The starting design is a helical minibinder of 76 residues, and it has no well-defined position on its target, an HTH hxlR-type domain-containing protein. Every structure and binding outcome described here is a computer prediction, not a measurement.

Target: MDQHRSGCPINLTLEVLGDRWSLIVIRDVMFGNRRHFRELLGQSEEGIASNILSTRLKRLVAEGLLFKSPDPSHAQKSIYSLSEPAIELVPLLVQMGAWGRRHTPVSKELSIRAQLLEEGGPIMWQCFMDELRHIHLGAPKPAKSVLEELQDAYLRVVAEEAASS

Starting design: SPEEAETDALLARMEGFTVEEMHREILRQLADSPDAQRMIERAMVVMEGLSDKQKRKTLRIFFRRARKRIAAERRQ

Predicted starting complex, target first:
């Protein structure tokens, strides 16, 4: 047992999530529906290296934040799914995005979804978590899709910027 | 890049298309990617209030992004 490990919940959370990439990978599975290694690697906005992605996926599985299973549609591919503890990170990721929007030079295109989630508040976050439980854990499908609402906002920003350029 | 050049050539062939013709042709070119097709369908909904000129310009951007994403995924 580490001599300097504290039982502080923030410290213990950072021991799981506190590296550069773990929350980015979770974000990409959660918001981007990137469920395969090649999608996570090829569509990375931050340019994650293959060896780092491999190590982080193994760690997230070992920590119980992701499930890795064979993809029934692709015999040679694994599919990654969020666990319930990972889905419960939605409020944390929303507040991280909110802090980033206020204190860092964010892009409009990549921050609009964070803005909507901050404005939507706990009711929207609960709906989003229910949608993720459907997608990843087989819960009943909710009546409305938060992911679709977030994607529509993203596409609208892209369209508006294209129209003004 | 070769993917960008091919995408440019495909878009050049759509010069003068109506929005409806562009929409149909883009879906045909993305037949291998249901995710990209779904994104295009959502884009059509989002663009409903734009002029035809703006819609064509925006469709070019979405097609280019979809092609780039698919190429990057397959190259990995």
């Amino acid at each position: 047992m580490d001599q300097h490990r504290s039982g502080c919940p923030i410290n213990l959370t950072l021991e799981v999530l506190g590296d550069r990439w773990s929350l980015i990978v979770i974000r990409d599975v959660m918001f981007g529906n990137r469920r395969h290694f090649r999608e996570l690697l090829g569509q990375s906005e931050e340019g994650i290296a293959s060896n780092i992605l491999s190590t982080r996926l193994k760690r997230l599985v070992a920590e119980g934040l992701l499930f890795k299973s064979p993809d029934p549609s692709h015999a040679q591919k694994s599919i990654y799914s969020l666990s319930e503890p990972a889905i419960e990170l939605v409020p944390l990721l929303v507040q991280m995005g909110a802090w980033g929007r206020r204190h860092t030079p964010v892009s409009k295109e990549l921050s609009i979804r964070a803005q909507l989630l901050e404005e939507g508040g706990p009711i929207m976050w609960q709906c989003f978590m229910d949608e993720l439980r459907h997608i990843h854990l087989g819960a009943p499908k909710p009546a409305k899709s938060v992911l679709e609402e977030l994607q529509d906002a993203y596409l609208r920003v892209v369209a508006e910027e294209a129209a003004s350029s | 890049s070769p993917e960008e050049a091919e995408t440019d050539a495909l878009l050049a062939r759509m010069e003068g298309f109506t929005v409806e013709e562009m929409h149909r042709e883009i879906l045909r070119q993305l037949a291998d990617s249901p995710d990209a097709q779904r994104m295009i369908e959502r884009a059509m909904v989002v663009m409903e209030g734009l002029s035809d000129k703006q819609k064509r310009k925006t469709l070019r951007i979405f097609f280019r992004r979809a092609r780039k994403r698919i190429a990057a995924e397959r190259r990995q």

Each variant carries one change to the binder and is compared with the incumbent, the best design up to that point.

The first change is L50F, which puts an aromatic ring in place of a loop leucine that has no assignable partner. The predicted binding outcome, relative to the starting design, is a wash. The variant also lacks a reliable placement, so extra hydrophobic surface here does not appear to be enough to seat the binder. L50 stays.

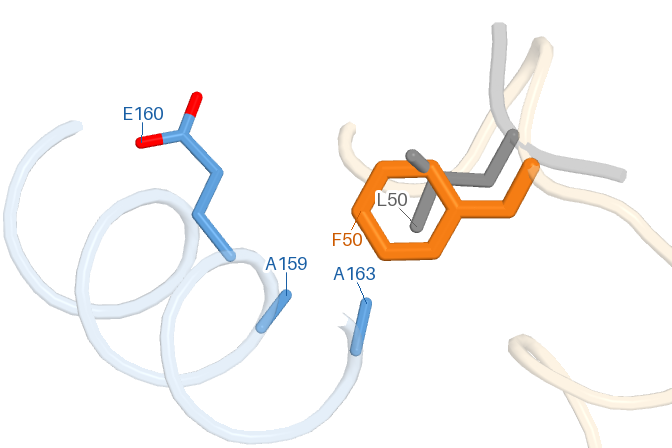
L50F with target residues A159, E160 and A163; in all close-ups the old side chain is gray, the new one orange and the target's residues blue. The close-ups each come from a single predicted structure, whose polar contacts are dashed; a bond that most other predictions lack is treated as absent in the text.

R65W exchanges a flexible, positive side chain in helix 4, also without known contacts, for a bulky indole. The change undermines the predicted interaction and is dropped. Losing the charge or gaining the bulk could be responsible, but with neither complex well defined, the contacts cannot say.

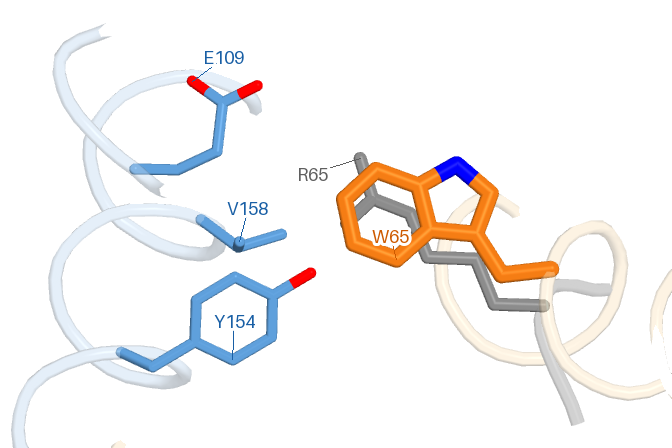
R65W with target residues E109, Y154 and V158.

A12E adds a negative charge to helix 1, where the alanine has no established partner. In this variant, predicted recognition of the target is about equal to the incumbent's. The binder's position remains uncertain, and A12 is retained.

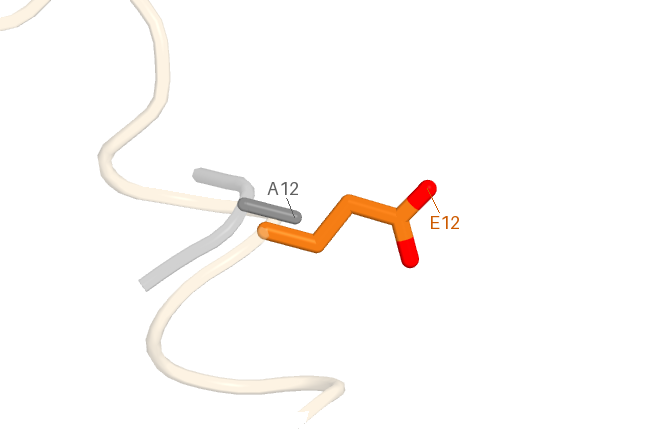
A12E, with no target residue close enough to be drawn.

R42H replaces an arginine in helix 3, whose contacts are likewise undetermined, with a shorter and mostly neutral histidine. Predicted affinity goes down. The loss of reach or charge may matter, though no dependable structure shows how. R42 remains.

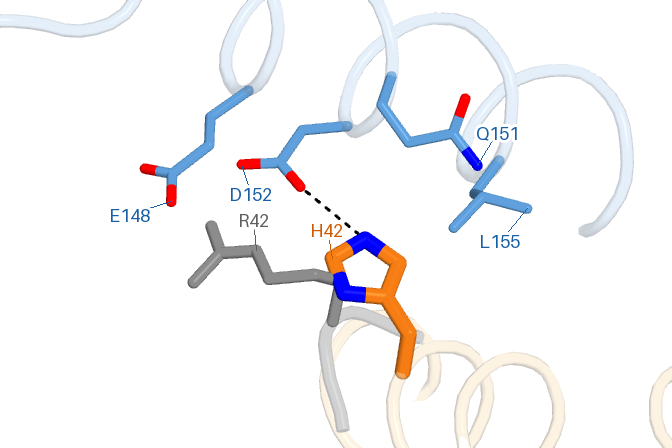
R42H with target residues E148, Q151, D152 and L155.

K57I turns a helix 4 lysine with no identified partner into a branched hydrophobic residue. Against the incumbent, the predicted outcome is a loss. Isoleucine gives up the lysine's charge and its ability to donate side-chain hydrogen bonds, but this complex is also too uncertain to reveal a cause. The change is discarded.

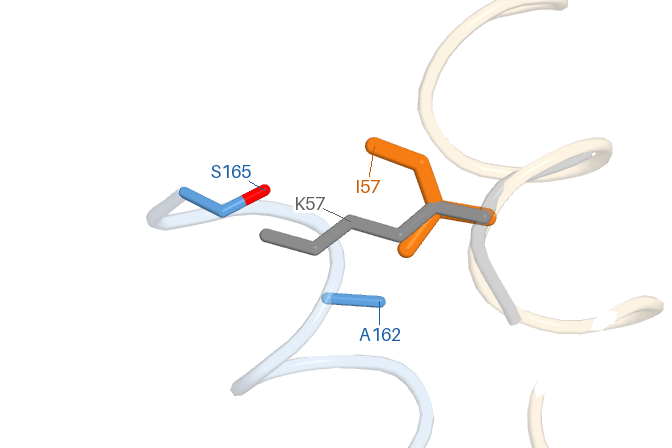
K57I with target residues A162 and S165, with the old binder superimposed on the new pose.

E73V removes a negative charge late in helix 4, where the glutamate has no defined contacts. With this change, the predicted interaction is greatly reinforced. The binder now takes up a definite position, with V73 resting against the target's R38, E39 and Q43. Valine can cover the nonpolar stems of these polar side chains, whereas glutamate may have been repelled by the target's E39. This variant becomes the incumbent.

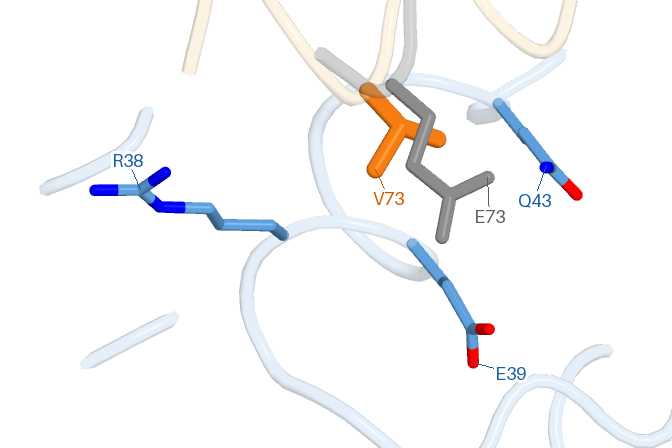
E73V with target residues R38, E39 and Q43.

Q54T shortens a residue at the other end of helix 4, where the glutamine lies against the target's A163. In the Q54T variant, predicted recognition improves over the incumbent. Threonine keeps the A163 contact, while the binder's R65 stops touching the target's V158 and its V73 stops touching the target's E39. These contacts do not explain the gain, although a compact side chain may be easier to order against an alanine. T54 is carried forward.

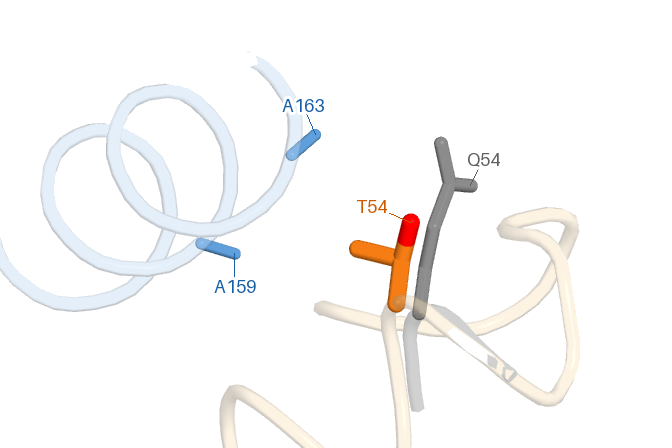
Q54T with target residues A159 and A163.

R65H alters an arginine that, in the incumbent, forms a salt bridge with the target's E109 and a hydrogen bond to its Y154. Predicted affinity falls steeply, and the binder no longer has a reliable placement. Histidine probably lacks both the length and the steady positive charge to serve these partners. R65 is kept.

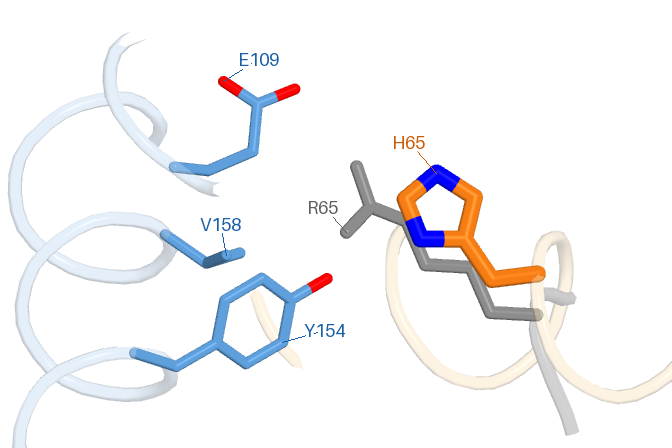
R65H with target residues E109, Y154 and V158.

L50F is next made in the design carrying V73 and T54, where the loop leucine only grazes the target's A159. The predicted binding outcome is a gain over the incumbent. Phenylalanine lies against the target's A159 and E160, so the larger ring seems to span a gap that leucine leaves open. The same change was neutral in the starting design, which suggests that improved packing counts only once the binder is seated. F50 joins the incumbent.

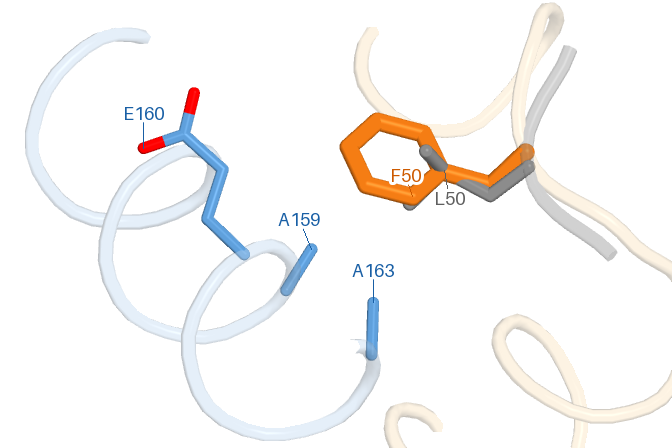
L50F with target residues A159, E160 and A163.

R65K keeps the positive charge of the arginine that engages the target's E109 and Y154, but replaces its guanidinium group with an amine. The change severely undermines the predicted interaction. Lysine still makes both the salt bridge and the hydrogen bond, so the contacts alone do not account for the loss. Since tryptophan and histidine also fare worse, the site may need arginine's particular combination of reach, charge and broad hydrogen-bonding geometry. R65 again stays.

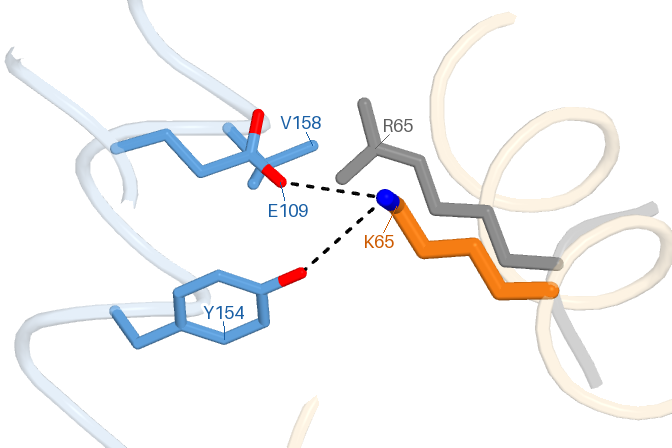
R65K with target residues E109, Y154 and V158.

F62L trims a hydrophobic residue in the middle of helix 4, whose ring contacts the target's L155 and V158. In this variant, predicted recognition is better than the incumbent's. Leucine touches L155 but not V158, and the binder's A43, in helix 3, now reaches the target's L155 too. The smaller side chain plausibly lets both binder helices close around that leucine. L62 is adopted.

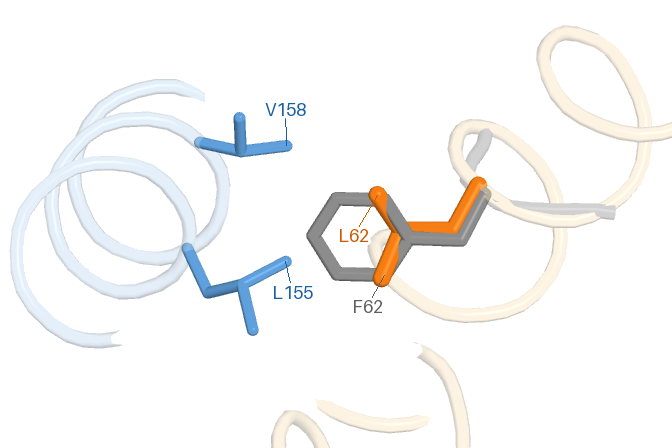
F62L with target residues L155 and V158.

D35E lengthens an acidic side chain in helix 3 that makes no consistent contact with the target. Predicted affinity stays about level. The glutamate comes near the like-charged E39 of the target, while the binder's V73 and R74 gain backbone hydrogen bonds with the target's R38. Repulsion and new bonding may offset each other, and the incumbent keeps D35.

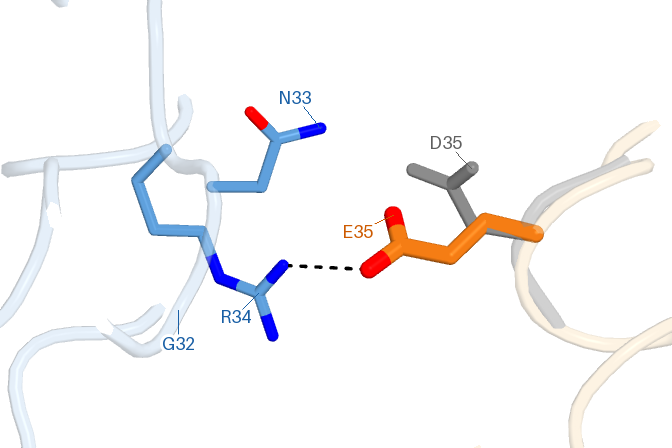
D35E with target residues G32, N33 and R34.

R74K swaps one basic residue for another near the end of helix 4, where the arginine just brushes the target's R38. The predicted outcome is essentially a tie with the incumbent. Lysine makes no lasting contact, which suggests that the arginine's light touch contributes little. The same swap is thus costly at position 65 and tolerated at the edge of the interface. R74 is left in place.

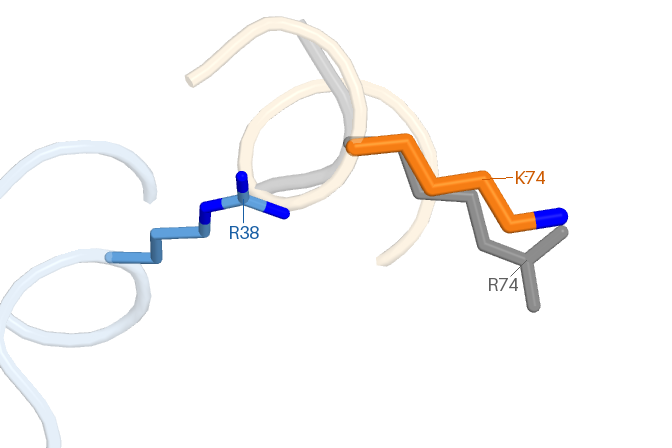
R74K with target residue R38.

V73R puts a long, positive side chain in place of the valine, which in the present incumbent contacts the target's R38, E39 and Q43. The change weakens the predicted interaction. R73 lies against E39 and makes a backbone hydrogen bond with R38, but the Q43 contact disappears, and the binder's Q76 leaves the target's G42. Valine outperforms side chains of either charge here, so compact nonpolar packing probably matters more than charge pairing. V73 is retained.

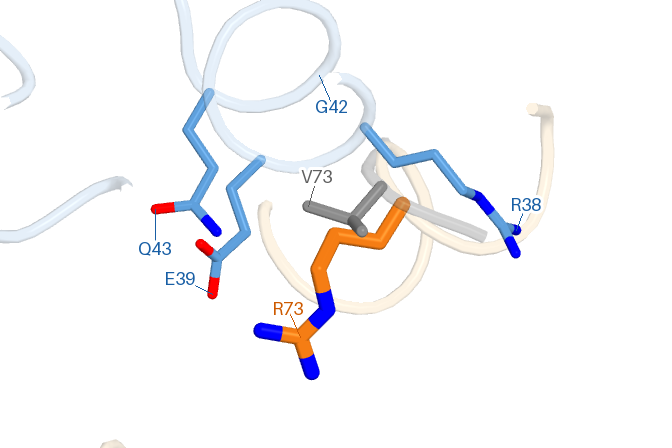
V73R with target residues R38, E39, G42 and Q43.

L62H introduces a polar ring where the leucine sits against the target's L155. In the L62H variant, predicted recognition is far poorer than in the incumbent. Histidine only skims the target's L155 and V158, and the binder shifts position. Taken with the phenylalanine result, this suggests a site that prefers a nonpolar side chain of moderate size. The change is rejected.

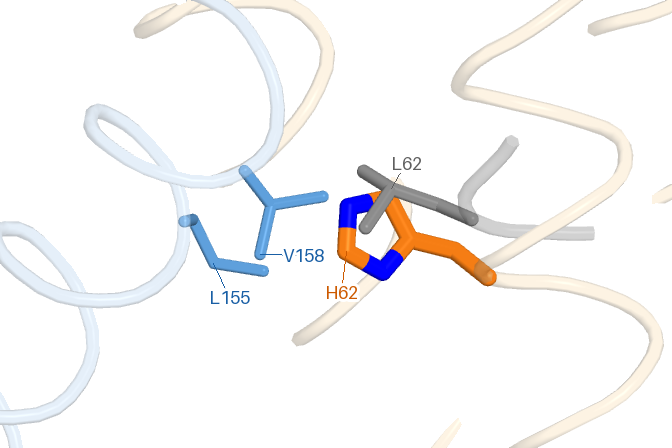
L62H with target residues L155 and V158.

The best design overall combines L50F, Q54T, F62L and E73V. Its predicted binding is far better than that of the starting design, and its interface is modelled with confidence.

Final design: SPEEAETDALLARMEGFTVEEMHREILRQLADSPDAQRMIERAMVVMEGFSDKTKRKTLRILFRRARKRIAAVRRQ

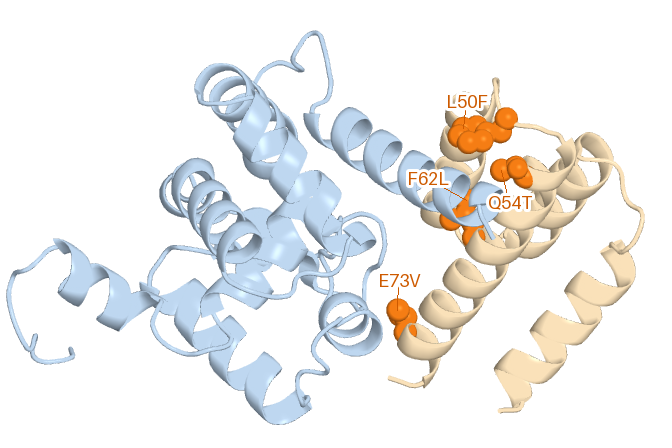
The final complex, with the target in pale blue, the binder in pale orange and the side chains that differ from the start as orange spheres.

For this target, the predictions favor hydrophobic packing along its C-terminal helix. The binder's M39, A43, V46 and L62 gather around the target's L155, with leucine the best of the residues tried at 62. Farther along, the binder's aromatic F50 covers the target's A159 and E160, while its compact T58 and T54 meet A159 and A163, respectively. A second patch, spanning the target's R38 to Q43, receives the binder's R69, A72, V73 and Q76, and favors a small nonpolar side chain at 73.

Polar contacts flank the packing. The predictions most clearly favor arginine at binder position 65, facing the target's E109 and Y154. They also support keeping the binder's R42, which forms salt bridges with the target's E148 and D152, and its K57, which hydrogen-bonds to the target's S165 and the backbone of A162. These contacts may explain the losses with R42H and K57I, though both were tested only before the binder had a defined position. The changes tried at binder positions 12, 35 and 74 make little predicted difference. The changes to avoid are a long charged side chain at 73, a polar or oversized ring at 62, and replacing R65, even with lysine.